Biochemist: The target is an aspartyl protease family protein from Bacillaceae, with this sequence: MKNLIEEDGVLLTEMAMTNAGNELNLQRVLVNTGVKNTVISSDAALKLGLITDEVDTDNKEVEFIKIGNITIHDFEVGIFSIDELQGYDGILGIDFLKKVGAVINLGSLTLYKANVK

The binder is a nanobody, numbered sequentially rather than by an antibody scheme, and it starts as: QVQLQESGGGLVQAGGSLRLSCAASGRTSRISVVGWFRQAPGKEREFVATIILDGGDTYYTDSVKGRFTISRDNAKNTVYLQMNSLKPDDTAVYYCAARAFLFGDIYDESDYNYWGQGTQVTVSS

Computed backbone of the complex, before any changes:
Amino acid sequence: MKNLIEEDGVLLTEMAMTNAGNELNLQRVLVNTGVKNTVISSDAALKLGLITDEVDTDNKEVEFIKIGNITIHDFEVGIFSIDELQGYDGILGIDFLKKVGAVINLGSLTLYKANVK
Amino acid sequence: QVQLQESGGGLVQAGGSLRLSCAASGRTSRISVVGWFRQAPGKEREFVATIILDGGDTYYTDSVKGRFTISRDNAKNTVYLQMNSLKPDDTAVYYCAARAFLFGDIYDESDYNYWGQGTQVTVSS
């Protein structure tokens, strides 16, 4: 279970990522069911070894992502500049949320993986 | 990267019409919103109109409602601003702007990532 932060009408989470031996914890990741594909900043992608320069905008597969009790391996993300992301470190989109069976509880401001039957 | 190029500005008499075009090139699939802003001499740049590309929803500042229409041609990656019943107060440099995502304030210029160089519209009395 991960506590979300509400800021100016949007929901934010931290997202821990590992790739190519690099570890990074993104601090301001927008939780947004209206965005189809999960994306991260080009700065984060550089630090994670997913790209070698910022002109590479192809989607990239991240080896490991963790948010509270939610984990996923080998997950594809899009890469956008920090300006395109309006200062956010990334967007957690519907593709991730559906794949892990996420629950967003707006009453408690929490994000967690639902039990699968 | 996305590049925006405005065209169609010029001199027109009050009551006349102009159609501005904003042609987008580069990685245009990354754009979700296109808008028009204008800056009159000695004034701050202000929002005019915007279109959300998915679904085609449009929004206008009050002073242009019923006179201006924003539209798009996806086949040409072009957004238009049809300006009818022009008034001298519409005189300004008109800027096309675009942004990658819908979140935030569609009326706030600071949330737009890509900008054209502007086209002058002059409405004479």
């Amino acid at each position: 279970m991960k506590n979300l932060i509400e800021e100016d009408g949007v929901l934010l989470t931290e997202m821990a990522m590992t790739n190519a031996g690099n570890e990074l914890n993104l601090q301001r990741v927008l939780v947004n069911t209206g965005v189809k594909n999960t994306v991260i900043s080009s700065d984060a992608a550089l630090k994670l070894g997913l790209i070698t320069d910022e002109v590479d905008t192809d989607n990239k597969e991240v080896e490991f992502i963790k948010i509270g009790n939610i984990t996923i391996h080998d997950f594809e993300v899009g890469i956008f500049s920090i300006d395109e992301l309006q200062g956010y470190d990334g967007i957690l989109g519907i593709d991730f949320l559906k794949k892990v069976g996420a629950v967003i509880n707006l009453g408690s401001l929490t994000l967690y993986k639902a039990n699968v039957k | 990267q996305v590049q925006l190029q405005e065209s169609g500005g010029g001199l027109v008499q009050a009551g006349g019409s102009l159609r501005l075009s904003c042609a987008a090139s580069g990685r245009t699939s990354r754009i979700s919103v296109v808008g028009w802003f204008r800056q009159a001499p000695g004034k701050e740049r202000e929002f005019v109109a915007t279109i959300i590309l998915d679904g085609g929803d449009t929004y206008y500042t009050d002073s242009v409602k019923g006179r201006f229409t924003i539209s798009r041609d996806n086949a040409k990656n072009t957004v238009y601003l049809q300006m009818n019943s022009l008034k001298p107060d519409d005189t300004a440099v008109y800027y096309c702007a675009a942004r990658a995502f819908l979140f935030g304030d569609i009326y706030d210029e600071s949330d737009y990532n890509y900008w054209g160089q502007g086209t002058q519209v002059t409405v004479s009395s």

How does it sit?

Structural biologist: Every structure and outcome here is a computed prediction, untested by experiment. In the binder's CDR1, Arg27 hydrogen-bonds to target Thr57, while Arg30 reaches target Thr57, Ile79, Phe80 and Glu84. In CDR3, Ala100, Phe101 and Phe103 cover a largely hydrophobic patch that includes target Leu30, Phe80, Leu85, Tyr88 and Ile91. Binder Arg99 and Asp111 meet target Gln86, and binder Asn113 and Tyr114 meet a short target helix at Asp83 and Glu84. Each variant is compared with the reference, the best design so far.

Biochemist: Take L102N with S110K, both in CDR3, where neither old residue keeps steady contact with the target. Would they be expected to compromise the binder's hold?

Structural biologist: Unlikely; the predicted hold tightens, and this becomes the reference. Neither new residue makes steady contact either. Binder Arg27 gains a hydrogen bond to the target's Thr57 backbone, while binder Phe103 loses its backbone bond to target Gln86. Added positive charge may suit this acidic target, but the edits' effects cannot be separated.

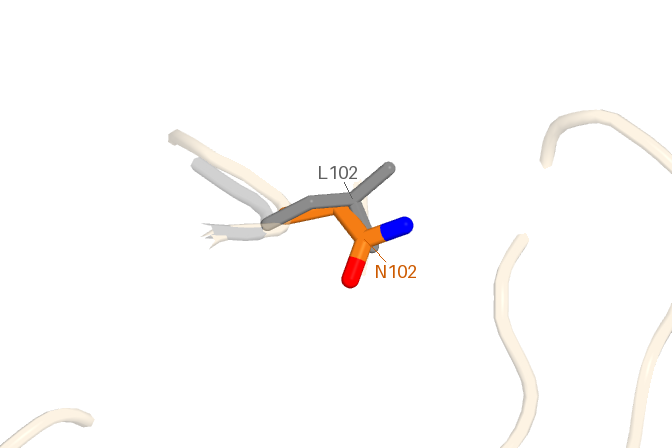
L102N, with the old side chain gray and the new one orange; target residues, blue in these close-ups, are too distant to appear here. Throughout, dashed lines are the polar contacts of just the one model drawn; the discussion ignores those that don't recur across predictions.

Biochemist: Binder Asn113 hydrogen-bonds to the backbone of target Asp83 and rests against Glu84. Is N113G a predicted upgrade or downgrade for binding?

Structural biologist: A downgrade in the model, which no longer places the binder with confidence. Glycine has no side chain to make that bond, and may also loosen the loop.

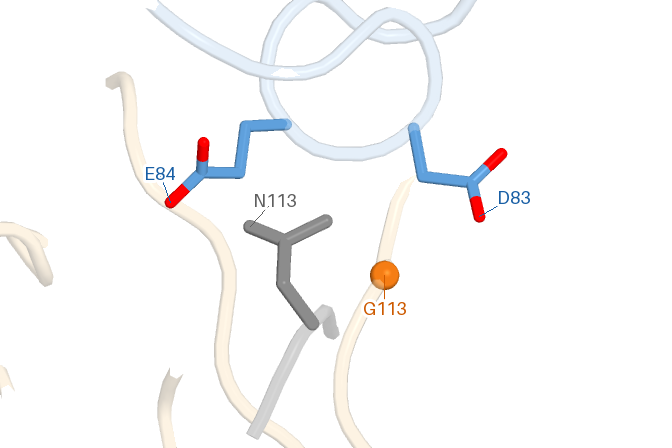
N113G beside target Asp83 and Glu84.

Biochemist: Binder Ala100 lies against target Phe80. Could A100K weaken the modelled interaction?

Structural biologist: Yes, it is predicted to weaken it greatly, and no reliable arrangement emerges. Despite the nearby target Glu84, a long, charged side chain probably cannot fit where a methyl group sat.

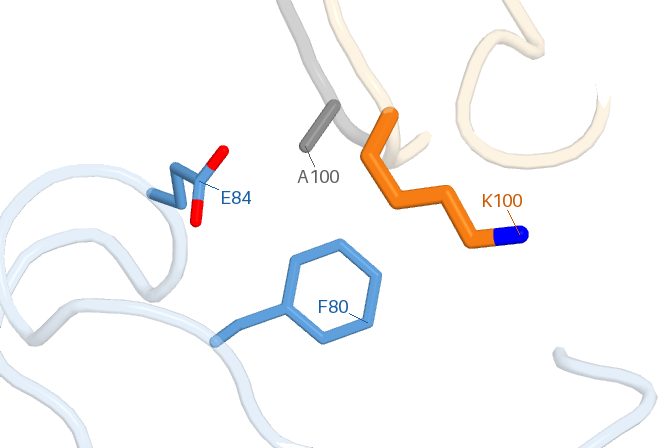
A100K with target Phe80 and Glu84.

Biochemist: Binder Arg30 hydrogen-bonds to the target's Ile79 backbone, leans on Phe80 and forms a salt bridge with Glu84. After R30Y, is predicted binding more or less avid?

Structural biologist: Less avid, the model suggests. Tyrosine keeps only the Phe80 contact. Binder Arg27 shifts to target Ile79 and Phe80, giving up its salt bridge with Asp58, while binder Ala100 loses Phe80 and Phe101 loses Glu84. A ring apparently replaces arginine's packing but not its polar work.

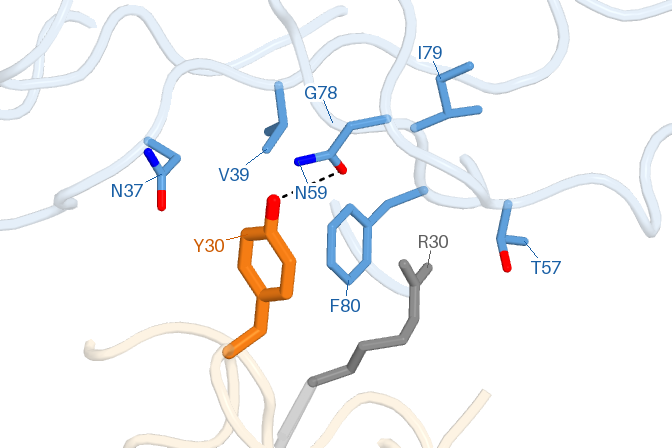
R30Y among target residues including Thr57, Ile79 and Phe80.

Biochemist: In the reference, Arg99 of CDR3 only grazes target Gln86. Does R99Y improve the computed fit at the interface?

Structural biologist: No, predicted binding worsens sharply, and the binder's placement becomes uncertain. So faint a contact doesn't explain that. The arginine may support the loop's shape or supply useful charge.

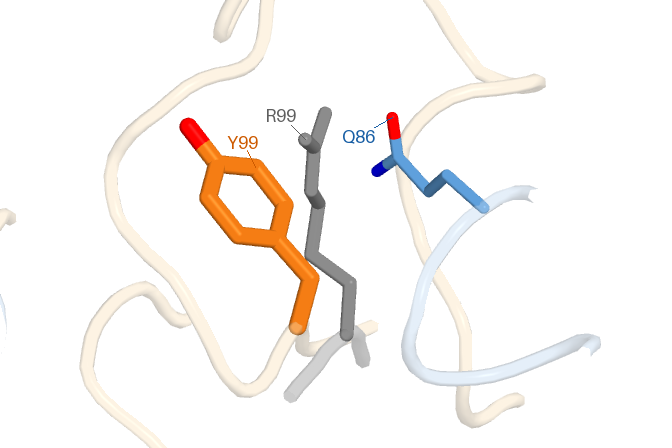
R99Y near target Gln86.

Biochemist: Back to binder Arg30, with its links to target Ile79, Phe80 and Glu84. If the binder carried R30Q, would predicted binding get stronger?

Structural biologist: No, it is expected to weaken greatly, with no trustworthy docking. Glutamine can hydrogen-bond but is shorter and neutral. Like tyrosine, it cannot form the salt bridge, and it also lacks a ring to lay against Phe80.

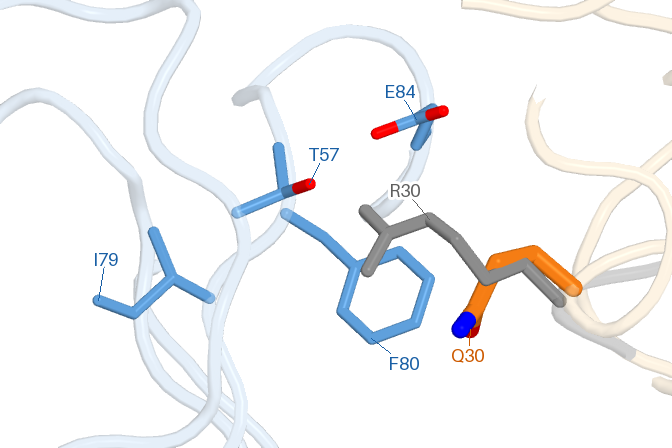
R30Q with target Thr57, Ile79, Phe80 and Glu84.

Biochemist: Binder Arg27 lies against target Thr57, hydrogen-bonds to its side chain and backbone, and pairs with Asp58. Would R27T, together with R30I at the Glu84 salt bridge, compromise the modelled hold?

Structural biologist: Yes, severely, by this prediction; the model cannot settle on a binding mode. Short, branched side chains presumably lack the reach and charge for those acidic partners, though each edit's share is unknown.

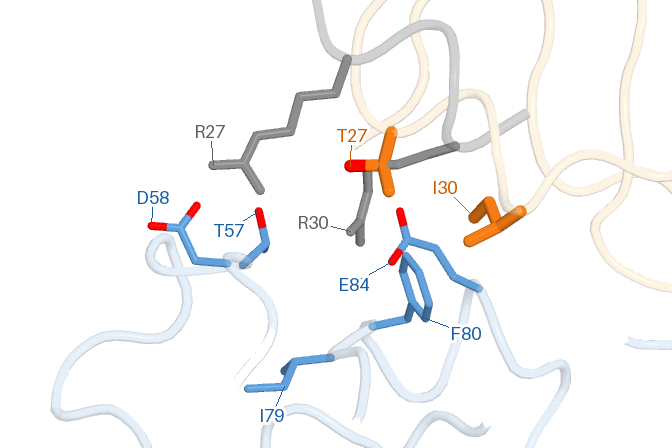
R27T and R30I with target Thr57, Asp58, Ile79, Phe80 and Glu84.

Biochemist: What about A100H, replacing the binder's methyl group against target Phe80? Is it an expected upgrade or downgrade?

Structural biologist: A large predicted downgrade, leaving the complex poorly defined. Histidine could in principle stack with phenylalanine, but its result matches lysine's, suggesting little room for a bulky polar group.

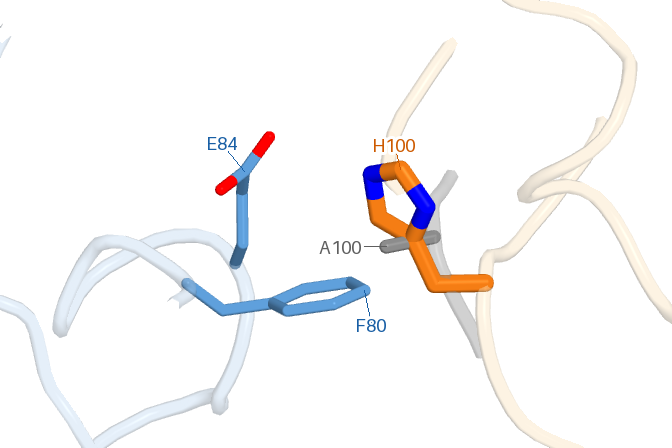
A100H next to target Phe80 and Glu84.

Biochemist: Binder Phe103 nestles among target Leu30, Gln86, Tyr88 and Ile91. Could F103L, combined with N113G at the Asp83 and Glu84 contact, weaken the computed interaction?

Structural biologist: Yes, a weaker interaction is predicted. Leucine keeps Leu30 and Gln86 but loses Tyr88 and Ile91, glycine makes no lasting contact, and binder Arg30 picks up target Thr57. Leucine seems to fill the site less fully, but N113G is unfavorable alone, so the loss cannot be pinned on F103L.

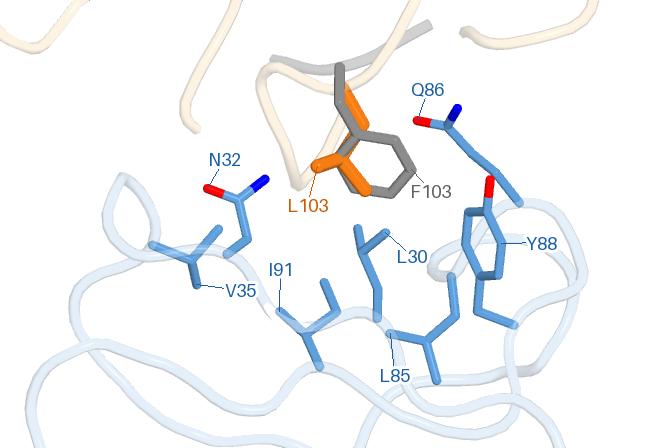
F103L among target residues including Leu30, Gln86, Tyr88 and Ile91.

Biochemist: R27K changes the binder's contact with target Thr57 and Asp58, and F103P replaces the ring beside target Tyr88 and Ile91. Is the modelled binding more or less avid?

Structural biologist: Far less avid, the prediction says, with no dependable placement. Lysine keeps the charge but lacks arginine's broad hydrogen-bonding head. Proline removes the aromatic ring and constrains the backbone. Either could be responsible.

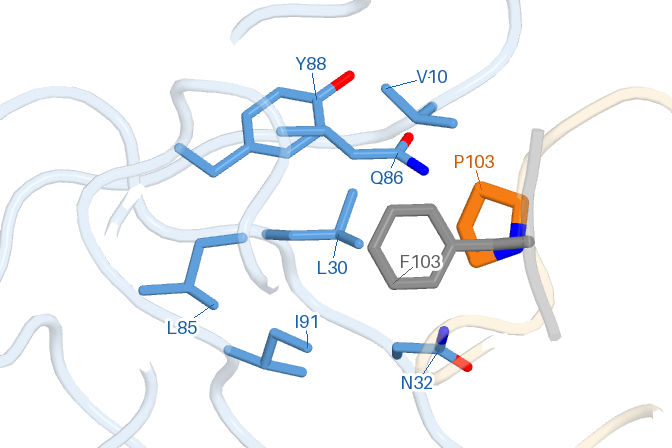
F103P with target residues including Leu30, Gln86, Tyr88 and Ile91.

Biochemist: Binder Phe101 touches target Val39, Phe80, Glu84, Leu85 and Ile91, and Phe103 covers the adjoining patch around Leu30. Does F101H with F103M improve predicted complementarity?

Structural biologist: No, computed binding worsens greatly, and the binder's position is unresolved. Histidine is more polar and methionine more flexible, so together they probably cover this greasy surface poorly.

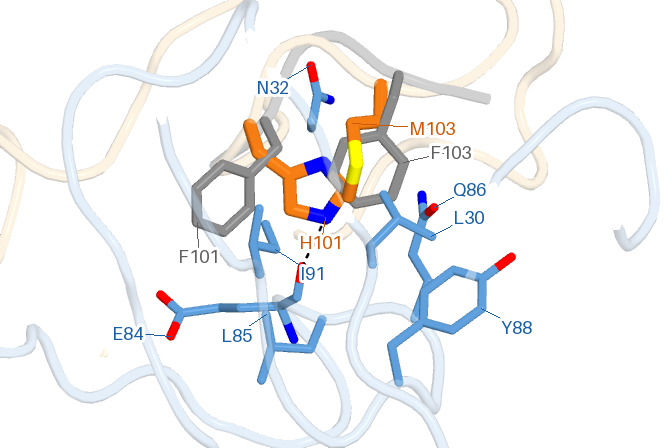
F101H and F103M with target residues including Leu30, Leu85, Tyr88 and Ile91.

Biochemist: Suppose the binder carried R27T and R30M, replacing the arginines that pair with target Asp58 and Glu84. Would predicted binding get stronger?

Structural biologist: No, it should weaken markedly, and the model finds no convincing complex. Methionine offers more reach than isoleucine, yet this pair also leaves both acidic residues without their charged partners, a plausible cause.

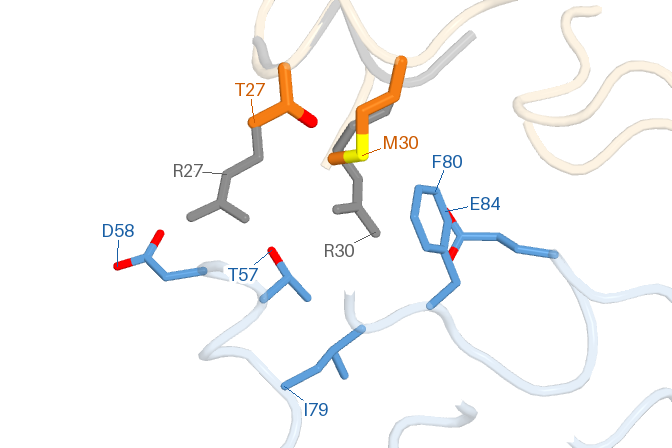
R27T and R30M, overlaid on the earlier design's pose, with target Thr57, Asp58, Ile79, Phe80 and Glu84.

Biochemist: Binder Asn113 bonds to the target's Asp83 backbone, and Tyr114 hydrogen-bonds to target Glu84. Would N113D with Y114I compromise the expected hold?

Structural biologist: Yes, the predicted hold loosens. Aspartate still touches Glu84 but loses the backbone bond, isoleucine makes no persistent contact, and binder Arg30 adds contact with target Thr57. Neither new side chain donates hydrogen bonds, and aspartate brings negative charge to an acidic helix; both features may contribute.

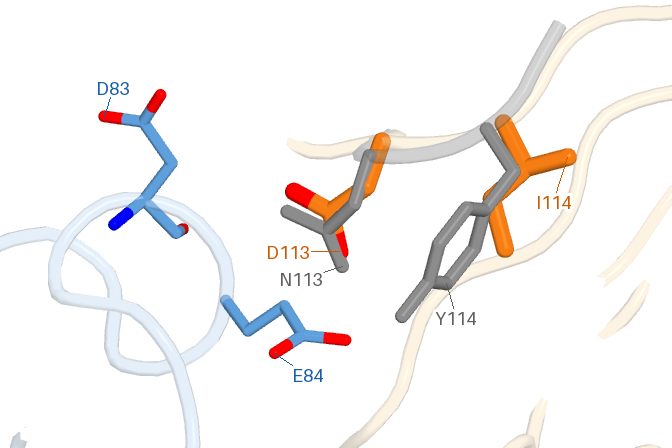
N113D and Y114I beside target Asp83 and Glu84.

Biochemist: Asp111 in CDR3 rests against target Gln86. For predicted binding, is D111T an upgrade or a downgrade?

Structural biologist: An upgrade in the model, and it becomes the reference, retaining L102N and S110K. Threonine keeps the Gln86 contact, and binder Arg30 gains contact with target Thr57. The contacts change little, so the benefit may come from shedding negative charge near an acidic surface.

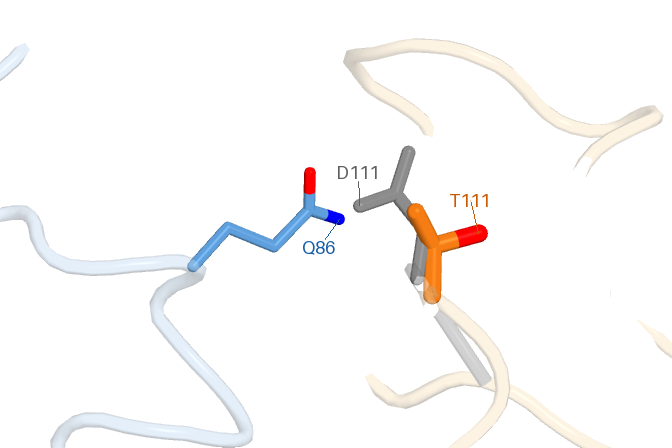
D111T next to target Gln86.

Biochemist: Binder Asn102 sits between the phenylalanines without steadily touching the target. Could N102P weaken the modelled interaction?

Structural biologist: Yes, it is predicted to weaken it drastically, and the docking becomes unreliable. Lost contacts at this position can't explain it. Leucine and asparagine are both accommodated, so proline's restricted backbone may misalign the neighboring rings.

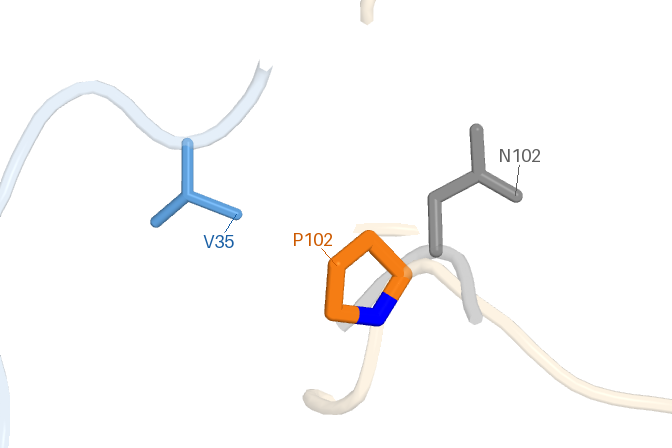
N102P near target Val35.

Biochemist: Consider R27Q and R30G, where the binder's arginines engage target Thr57, Asp58, Ile79, Phe80 and Glu84. Is binding predicted to be more or less avid?

Structural biologist: Much less avid, as modelled, with no well-defined position for the binder. Glutamine retains some hydrogen bonding ability and glycine has no side chain. As with the other double arginine replacements, losing both salt bridges is a likely reason.

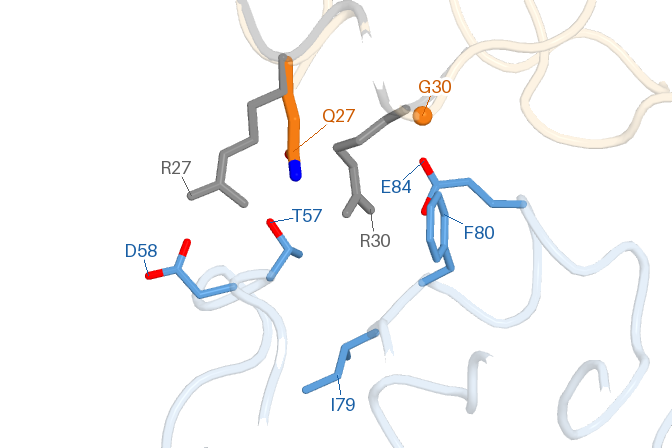
R27Q and R30G, superimposed on the earlier design's pose, with target Thr57, Asp58, Ile79, Phe80 and Glu84.

Biochemist: Target Glu84 takes a salt bridge from binder Arg30 and a hydrogen bond from binder Tyr114. Does R30W with Y114R improve the computed fit?

Structural biologist: No, predicted binding is much worse, and no credible arrangement appears. Moving the positive charge to position 114 apparently doesn't compensate, and tryptophan may crowd the site. This variant cannot separate those effects.

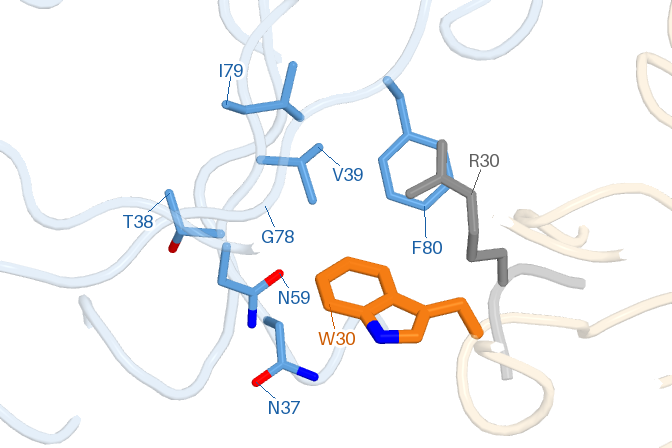
R30W among target residues including Val39, Ile79 and Phe80.

Biochemist: In the current reference, binder Ala100 touches target Phe80 and Glu84. If the binder carried A100P, would predicted binding get stronger?

Structural biologist: Yes, it is expected to strengthen, and this becomes the reference. Proline keeps both contacts, while binder Arg30 loses its touch on target Thr57. Unlike lysine or histidine, proline is compact and nonpolar, and it may steady the loop just before Phe101.

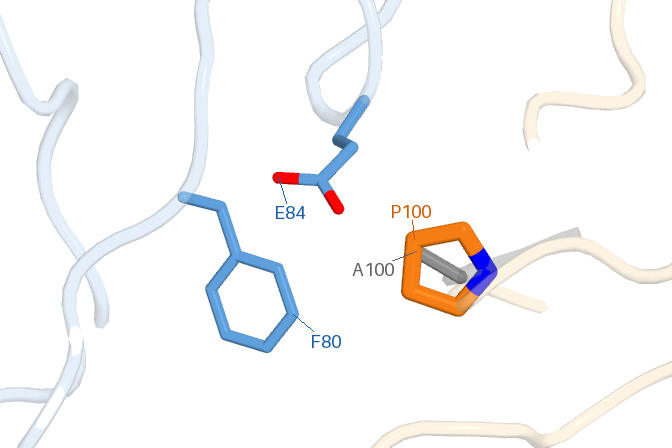
A100P against target Phe80 and Glu84.

Biochemist: Which design comes out best overall?

Structural biologist: That one, carrying A100P, L102N, S110K and D111T. Its predicted binding is far better than the starting design's, although the modelled interface is only moderately confident. Its sequence is: QVQLQESGGGLVQAGGSLRLSCAASGRTSRISVVGWFRQAPGKEREFVATIILDGGDTYYTDSVKGRFTISRDNAKNTVYLQMNSLKPDDTAVYYCAARPFNFGDIYDEKTYNYWGQGTQVTVSS

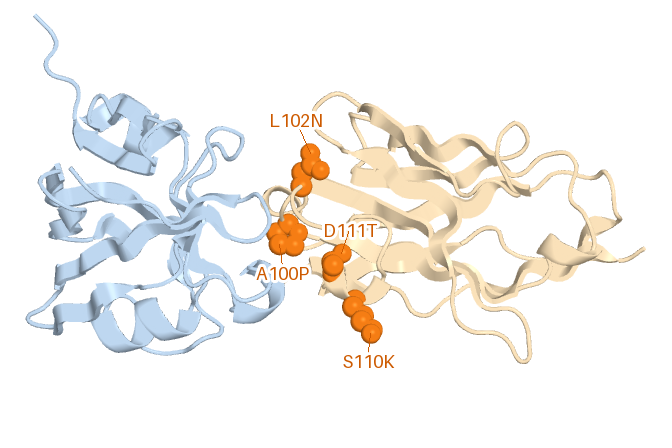
The final complex, with the target pale blue, the binder pale orange and side chains that differ from the start as orange spheres.

Biochemist: So what does this target want from a binder?

Structural biologist: The predictions favor a hydrophobic center with positive charges and hydrogen bond donors around it. Binder Phe101 and Phe103 cover target Leu30, Val39, Phe80, Leu85, Tyr88 and Ile91, with Phe103 again bonding through its backbone to Gln86 in the final model. Arg27 pairs with target Asp58 and Arg30 with Glu84, while Asn113 and Tyr114 hydrogen-bond to the Asp83 backbone and Glu84. The case for Arg30 and Asn113 rests on single edits; Arg27, Phe101, Phe103 and Tyr114 change only in combinations, so their individual importance is less certain.

Position 100 favors a compact nonpolar residue, with proline best among those tried, and position 111 favors neutral threonine over aspartate. Arg99 appears worth keeping despite its scant contact. The predictions argue against bulky polar groups at 100, proline at 102, stripping charge from CDR1, and removing the donors that face the target's acidic helix.